# Mutating a nanobody against a bacterial thioredoxin

The target is a thiol-disulfide isomerase/thioredoxin from Pseudomonadota, possibly one domain of the full protein.

Target sequence: MPLHRRTLIASTAALAATATLGWLATRRTPAPETRFTLLDGGTLDTAALHGRVTLVNFWATTCVTCVGEMPQMIQTYRTYRDRGLELLAVAMAYDPPEQVRRFVQTRQLPFLVGLDGSGEAARRWGDVQATPTTYLLDRQGRIDQRYVGAPDFAQLHTRIDTLLAA

Starting nanobody (VHH): EVQLVESGGGVVQPGGSLRLSCAASGFTLSSYYMYWYRQAAGIERELIARISRGGFTIYVDSVKGRFTISRDNSENTMYLQMNSLRAEDTGLYYCAKSDDDLQYPTFAIWGQGTLVTVSS

Predicted starting complex, target first:
Amino acid sequence: MPLHRRTLIASTAALAATATLGWLATRRTPAPETRFTLLDGGTLDTAALHGRVTLVNFWATTCVTCVGEMPQMIQTYRTYRDRGLELLAVAMAYDPPEQVRRFVQTRQLPFLVGLDGSGEAARRWGDVQATPTTYLLDRQGRIDQRYVGAPDFAQLHTRIDTLLAA
Amino acid sequence: EVQLVESGGGVVQPGGSLRLSCAASGFTLSSYYMYWYRQAAGIERELIARISRGGFTIYVDSVKGRFTISRDNSENTMYLQMNSLRAEDTGLYYCAKSDDDLQYPTFAIWGQGTLVTVSS
Repeated sequence: MPLHRRTLIASTAALAATATLGWLATRRTPAPETRFTLLDGGTLDTAALHGRVTLVNFWATTCVTCVGEMPQMIQTYRTYRDRGLELLAVAMAYDPPEQVRRFVQTRQLPFLVGLDGSGEAARRWGDVQATPTTYLLDRQGRIDQRYVGAPDFAQLHTRIDTLLAA
Repeated sequence: EVQLVESGGGVVQPGGSLRLSCAASGFTLSSYYMYWYRQAAGIERELIARISRGGFTIYVDSVKGRFTISRDNSENTMYLQMNSLRAEDTGLYYCAKSDDDLQYPTFAIWGQGTLVTVSS
């Protein structure tokens, strides 16, 4: 091959490889297929979340950090809910359902609350053991962010804005 | 004054369809979480379906794929399309509004209900 053709072929291959790596680096993993049992007896499949940006928050009423972040979770939900954000707070298996219900009512939580009585949701979602653990999903139900412990809410809001704009 | 008026109930054969309406007055329906409940004789009211402020819908398993909740904001009316009706769907159907912006309110405003009878 002439030197200029080898240079052009190598440059084209490098650009293609860079574009491919960039595309692969920006791909998001789909959230695990899960059917959540809700506090009021409704059920929610993860597929039904498509079209919305979603926060899935694993928590417990006995988790001090979870309780301490709850006002900011409420504010986040109220700020974004009419722009296409959904929030599902999944109570861990060890949290008694009636204790969860009392907490929801006493603290006036405005978002969806699920019960993971079997522990299956926590297992499917990367074997969640530490609370809070929060997943941010894009409109296609793919994981954009995973927060262990209280998130940086300013950063979280920036990500939510980006995903809602897409 | 806040009011909810259900209509569209009736007698239908198994496998049949009905469309229930919930006409709202005194508030903007799309500003609240709205619900359909049913009550069979001798049983507590049970959730059937709900719709969020943004139109997101949730169903109990017993009605998924058969019932569809919807709303028409220009008519300030919520609907429940009920297909493939079964005898166990017989009951008094209520629409309900939360008192505030909560999905799990301790207090809801109810309509009077509309009777659905599924008889073979």

The site on the target combines hydrophobic strand residues (Leu38, Leu44, Leu112, Val113) with polar and charged ones, including Asp40, Thr43, Tyr77, Arg78 and Arg81. Numbering runs sequentially along each chain, without an antibody scheme.

All structures and outcomes here are computed rather than measured, so real binding may differ. Each step mutates the current lead, initially the starting nanobody, and only improvements carry forward.

## Serine 52 to glycine, threonine 106 to glutamate

Neither original residue steadily touches the target. Is predicted binding increased, decreased or unchanged?

Essentially unchanged. Gly52 makes no steady contact, while Glu106 gains a hydrogen bond to the target's Gln105 that apparently adds little.

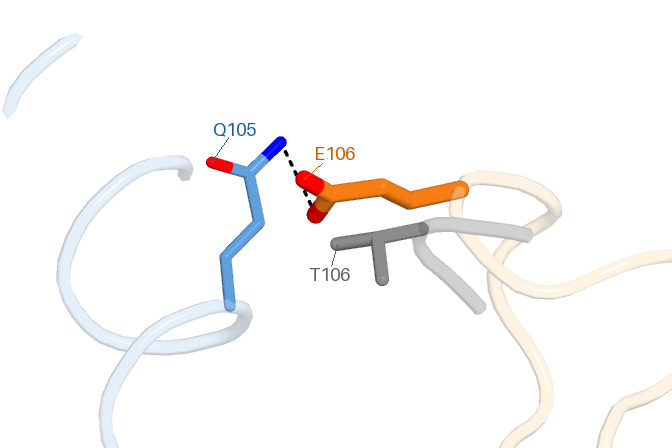
Threonine 106 (gray) to glutamate (orange), with the target's Gln105 in blue. These views use one predicted model apiece and draw its polar contacts as dashes; the text counts only contacts that most of the models share.

## Tyrosine 33 to phenylalanine, tyrosine 59 to leucine

Tyr33 hydrogen-bonds to the target's Tyr77, and Tyr59 pairs backbones with its Thr43. Does this step make a better predicted binder?

No, a worse one. Both hydrogen bonds disappear, and either loss could be responsible.

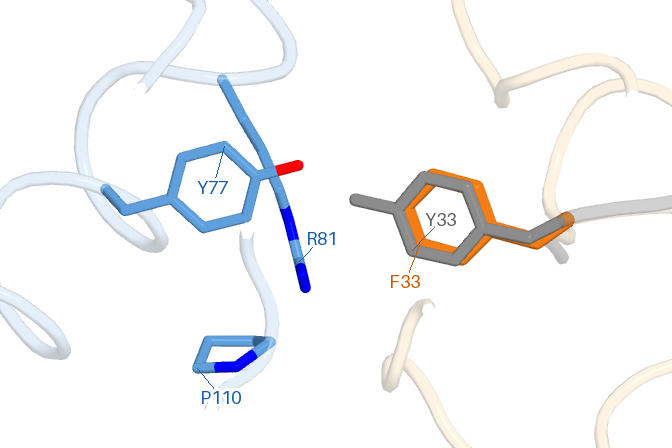
Tyrosine 33 to phenylalanine, near target Tyr77, Arg81 and Pro110.

## Aspartate 101 to lysine

Asp101 in CDR3 forms salt bridges with the target's Arg78 and Arg81. Is lysine likely to hurt the interaction?

Yes, it is predicted to hurt badly. Lys101 only grazes Arg81, and its positive charge probably repels both arginines.

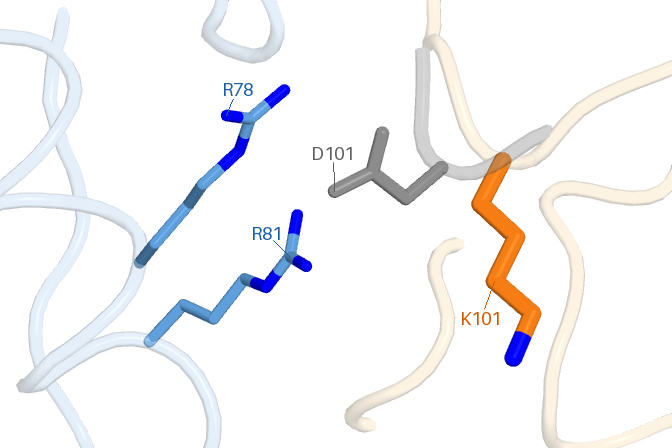
Aspartate 101 to lysine, near target Arg78 and Arg81.

## Tyrosine 32 to serine, isoleucine 58 to leucine

Tyr32 has no steady partner, while Ile58 rests against the target's Leu38, Gly42 and Leu112. Is the mutant expected to hold the target more firmly?

No, far less firmly. No reliable binding arrangement emerges, so contacts cannot explain the drop.

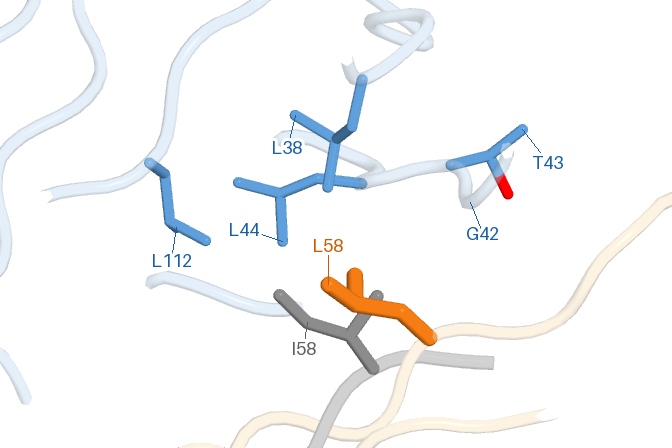
Isoleucine 58 to leucine, near target Leu38, Gly42 and Leu112.

## Tyrosine 59 to tryptophan, leucine 102 to valine

Tyr59 bonds to the backbone of the target's Thr43, and Leu102 lies against its Gln108 and Pro110. Do these mutations reduce predicted affinity?

Yes, sharply. Trp59 keeps a bond to Thr43, but Val102 loses Pro110, and the binder's Gln103 releases the target's Tyr77. The bulky tryptophan may shift the fit, though neither mutation is isolated.

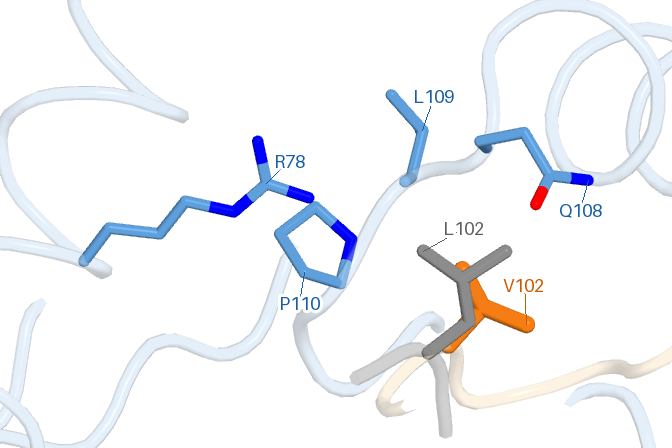
Leucine 102 to valine, near target Gln108 and Pro110.

## Leucine 102 to isoleucine

Leu102 touches the target's Gln108 and Pro110. Does predicted binding rise, fall or hold with its isomer?

It falls. Ile102 retains only Gln108, and the binder's Asp101 loses a backbone bond to the target's Arg81. Side-chain shape may matter, but these contacts do not settle why.

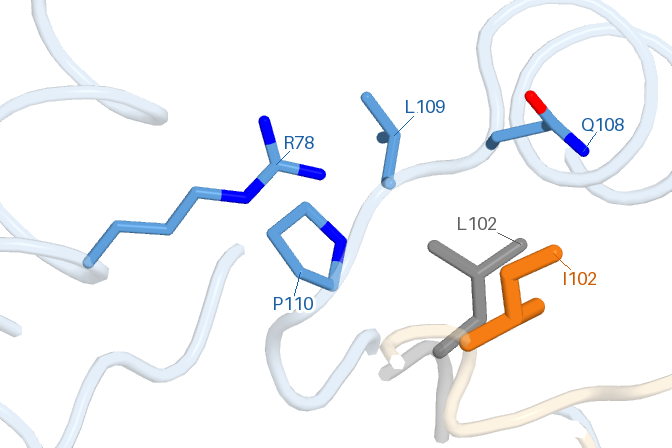
Leucine 102 to isoleucine, near target Gln108 and Pro110.

## Arginine 50 to aspartate, leucine 102 to phenylalanine

Arg50 forms a salt bridge with the target's Asp40, and Leu102 meets its Gln108 and Pro110. Is this a better binder in the model?

No, a much worse one, with no dependable placement on the target. Repulsion from Asp40 is plausible, as is crowding by the new ring.

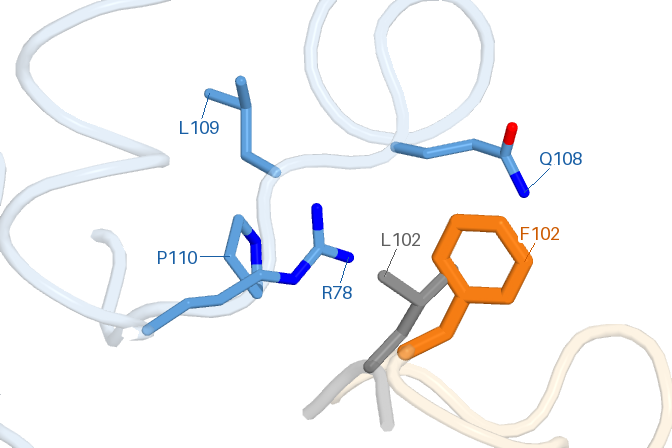
Leucine 102 to phenylalanine, overlaid on the current lead's pose near target Gln108 and Pro110.

## Tyrosine 32 to asparagine, aspartate 99 to proline

Neither original residue has a lasting target contact. Is this pair likely to hurt the interaction?

No, it is predicted to help, and the variant becomes the current lead. Neither replacement makes steady contact, but the binder's Gln103 gains a hydrogen bond to the backbone of the target's Pro110. Proline may stiffen CDR3 favorably, although either mutation could be responsible.

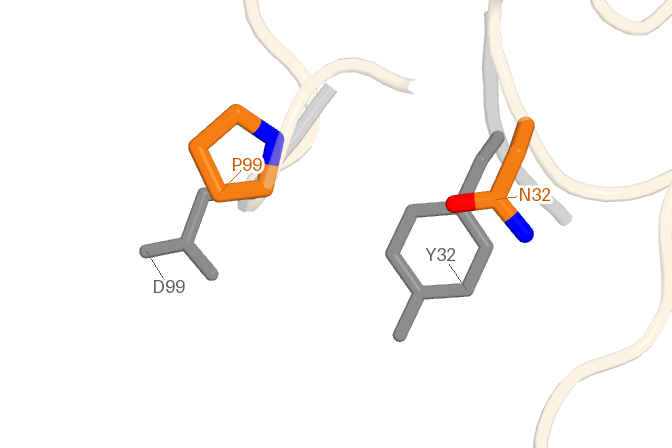
Tyrosine 32 to asparagine and aspartate 99 to proline, with no target residue nearby.

## Tyrosine 59 to leucine, tyrosine 104 to methionine

Tyr59 pairs with the target's Thr43. Tyr104 nestles among the target's Leu39, Asp40, Val104, Leu112 and Val113, hydrogen-bonding to the Val113 backbone. Is the modelled grip firmer after this step?

No, far weaker. Leu59 merely brushes Thr43, and Met104 loses Val104, Leu112 and the hydrogen bond. Both mutations probably contribute.

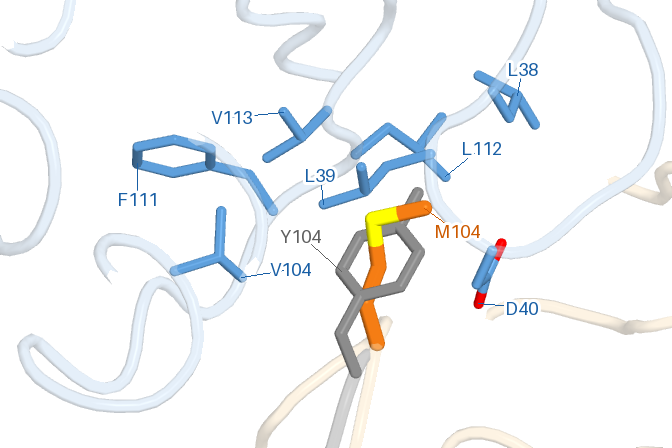
Tyrosine 104 to methionine, near target Leu39, Val104 and Val113.

## Glutamine 103 to tyrosine, proline 105 to leucine

Gln103 hydrogen-bonds to the target's Tyr77 and Pro110 and lies against its Phe111 and Leu112. Pro105 skims the target's Gln105. Does this pair lower computed affinity?

Yes, greatly. Tyr103 keeps the packing but neither bond, Leu105 has no steady contact, and the binder's Tyr59 loses its backbone pairing. The missing bonds are a plausible cause, as is a looser loop.

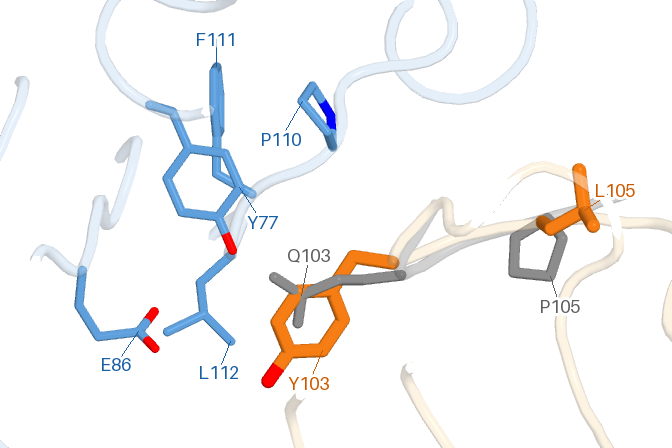
Glutamine 103 to tyrosine and proline 105 to leucine, near target Tyr77 and Pro110.

## Arginine 53 to tryptophan

Arg53 forms a salt bridge with the target's Asp82 but sits near its like-charged Arg81. Is expected binding increased, decreased or unchanged?

About unchanged, so arginine stays. Trp53 leans on both residues and hydrogen-bonds to Asp82, perhaps offsetting the lost salt bridge.

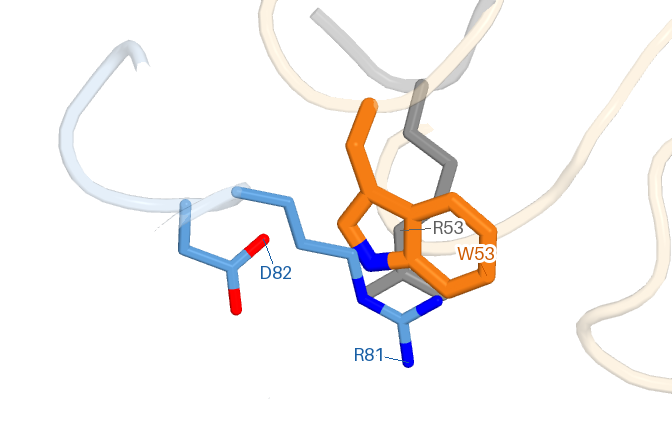
Arginine 53 to tryptophan, near target Arg81 and Asp82.

## Glutamine 103 to methionine

Gln103 bonds to the target's Tyr77 and Pro110. Does similarly sized methionine make a better predicted binder?

No, a far worse one. Met103 still touches the target's Phe111 and Leu112, but both bonds vanish, as does the backbone pairing of the binder's Tyr59. This single mutation suggests that the amide matters beyond filling space.

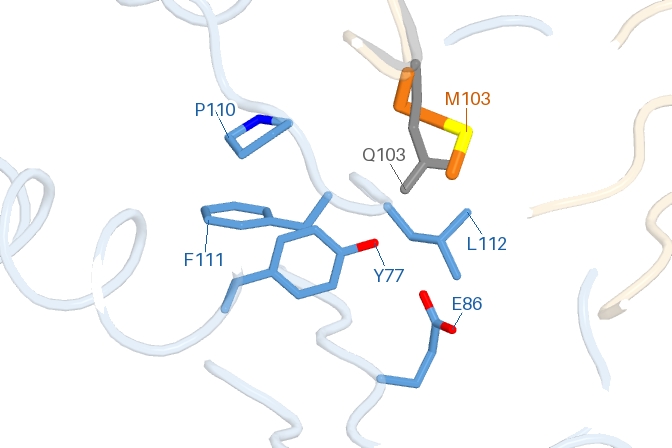
Glutamine 103 to methionine, near target Tyr77, Pro110 and Phe111.

## Glycine 54 to serine, leucine 102 to valine

Gly54 hardly reaches the target's Arg52, while Leu102 contacts its Gln108 and Pro110. Is the interaction likely to suffer?

No, it is expected to improve, and both mutations join the current lead. Ser54 hydrogen-bonds to Arg52, and the binder's Tyr33 and Pro105 gain bonds to the target's Arg81 and Gln105, respectively. Neither mutation can take sole credit. Val102 loses Pro110 just as isoleucine does, so that contact appears dispensable.

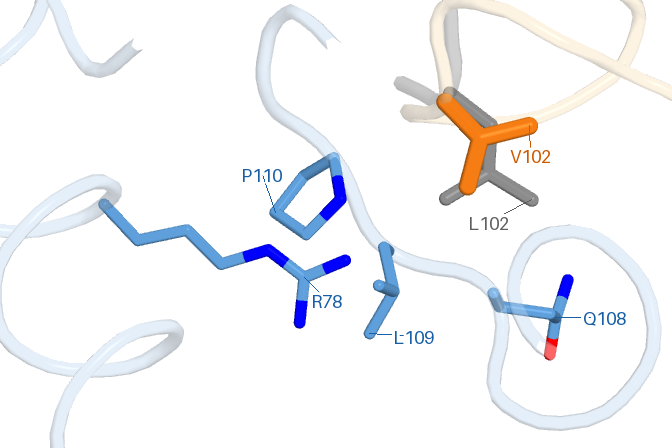
Leucine 102 to valine, near target Gln108 and Pro110.

## Phenylalanine 56 to leucine

Phe56 in CDR2 covers the target's Leu44, Ala48, Leu49 and Arg52. Is the target predicted to be bound more firmly with leucine?

Yes, more firmly, and this becomes the current lead. Leu56 trades Leu49 for the target's Glu86 and keeps the rest. A smaller hydrophobic side chain probably fits this patch better.

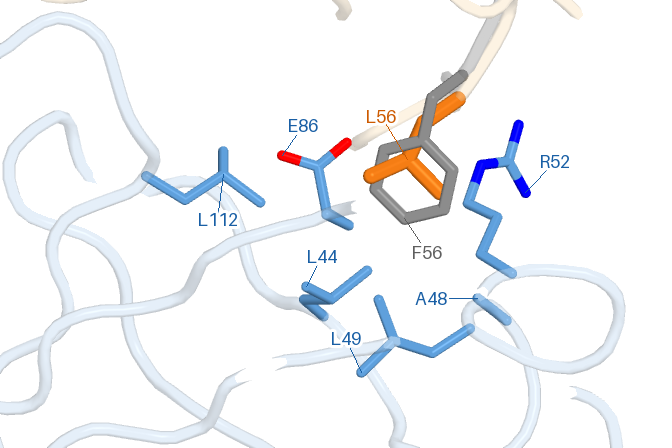
Phenylalanine 56 to leucine, near target Leu44, Arg52 and Glu86.

## Leucine 56 to arginine, isoleucine 58 to asparagine

Leu56 touches the target's Leu44, Ala48, Arg52 and Glu86, and Ile58 its Leu38 and Gly42. Do these mutations reduce modelled affinity?

Yes, severely. Arg56 gains a salt bridge to Glu86 but leaves the other three partners, and Asn58 keeps only Leu38. The hydrogen bonds to the target's Tyr77 also go. Polar side chains seem ill suited to this largely hydrophobic patch.

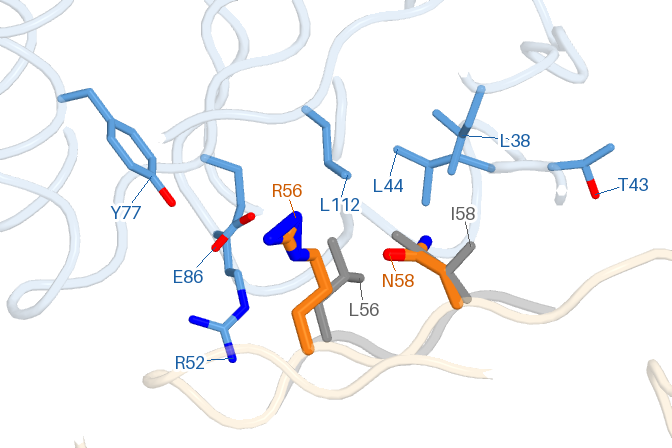
Leucine 56 to arginine and isoleucine 58 to asparagine, near target Leu38 and Glu86.

## Leucine 56 to phenylalanine, isoleucine 58 to leucine

Leu56 and Ile58 cover the patch around the target's Leu44 and Leu38. Does predicted binding rise, fall or hold with these hydrophobic replacements?

It falls steeply. Phe56 loses the target's Glu86, Leu58 trades its Gly42 for Leu44 and Leu112, and the binder's Tyr59 loses its backbone pairing. The drop exceeds the earlier gain at position 56, suggesting that isoleucine's shape matters at 58.

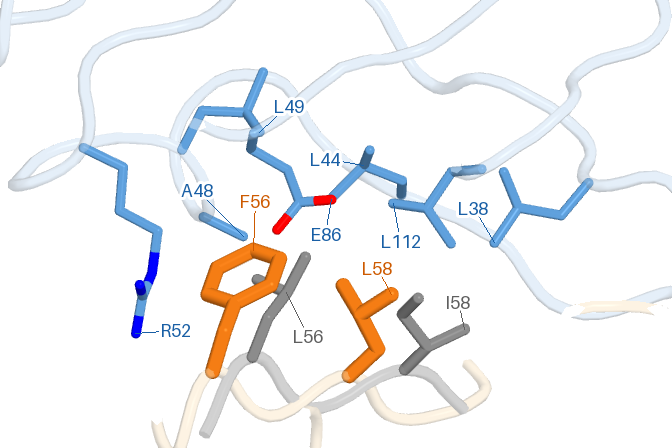
Leucine 56 to phenylalanine and isoleucine 58 to leucine, near target Leu38 and Leu44.

## Asparagine 32 to serine, serine 54 to glycine

Asn32 has no steady partner, while Ser54 bonds to the target's Arg52 through both backbone and side chain. Is the result a better predicted binder?

No, it is about the same, and the current lead stays. Ser32 makes no steady contact and Gly54 keeps the backbone bond, so the hydroxyl at 54 probably adds little.

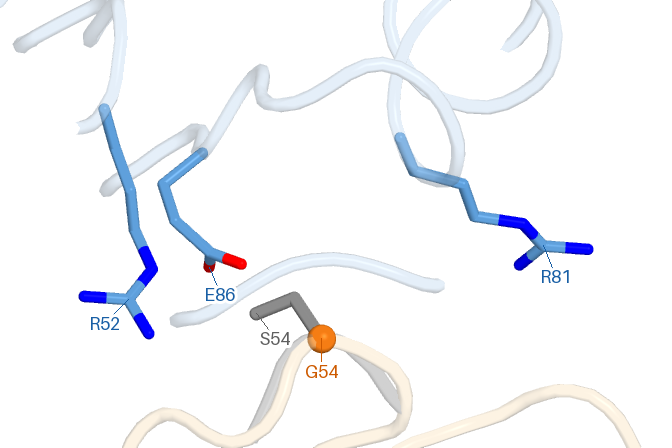
Serine 54 to glycine, near target Arg52, Arg81 and Glu86.

## What does this target want from a binder?

The best design, predicted to bind far better than the start, carries Asn32, Ser54, Leu56, Pro99 and Val102.

Its sequence: EVQLVESGGGVVQPGGSLRLSCAASGFTLSSNYMYWYRQAAGIERELIARISRSGLTIYVDSVKGRFTISRDNSENTMYLQMNSLRAEDTGLYYCAKSPDDVQYPTFAIWGQGTLVTVSS

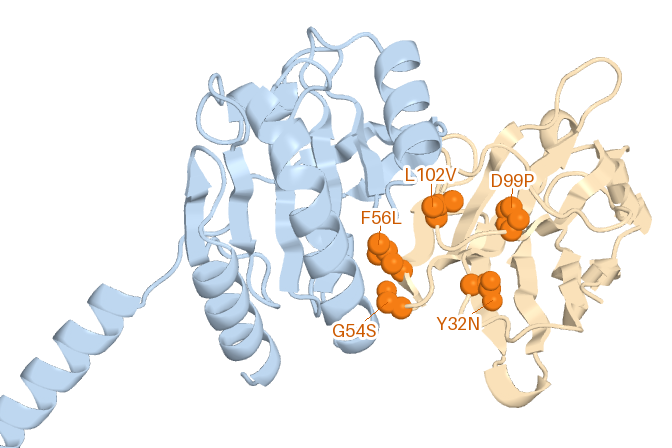
The final complex, with the target pale blue, the binder pale orange and mutated side chains as orange spheres.

In the binder's CDR3, the predictions favor a negative charge at 101 facing the target's Arg78 and Arg81, and glutamine at 103 bonding to its Tyr77 and Pro110. In CDR2, they favor leucine over phenylalanine at 56. Single mutations support all three.

Paired mutations suggest, less certainly, keeping the binder's Arg50 for its salt bridge, Ile58 for its branched hydrophobic shape, and tyrosines at 33, 59 and 104 for hydrogen bonding and fit. Position 53 tolerates tryptophan, while the results at 102 depend on the side chain and its accompanying mutations.

The predictions disfavor reversing charges at 50 or 101, making 56 and 58 polar, and removing the amide at 103. They also caution against treating leucine and isoleucine as interchangeable.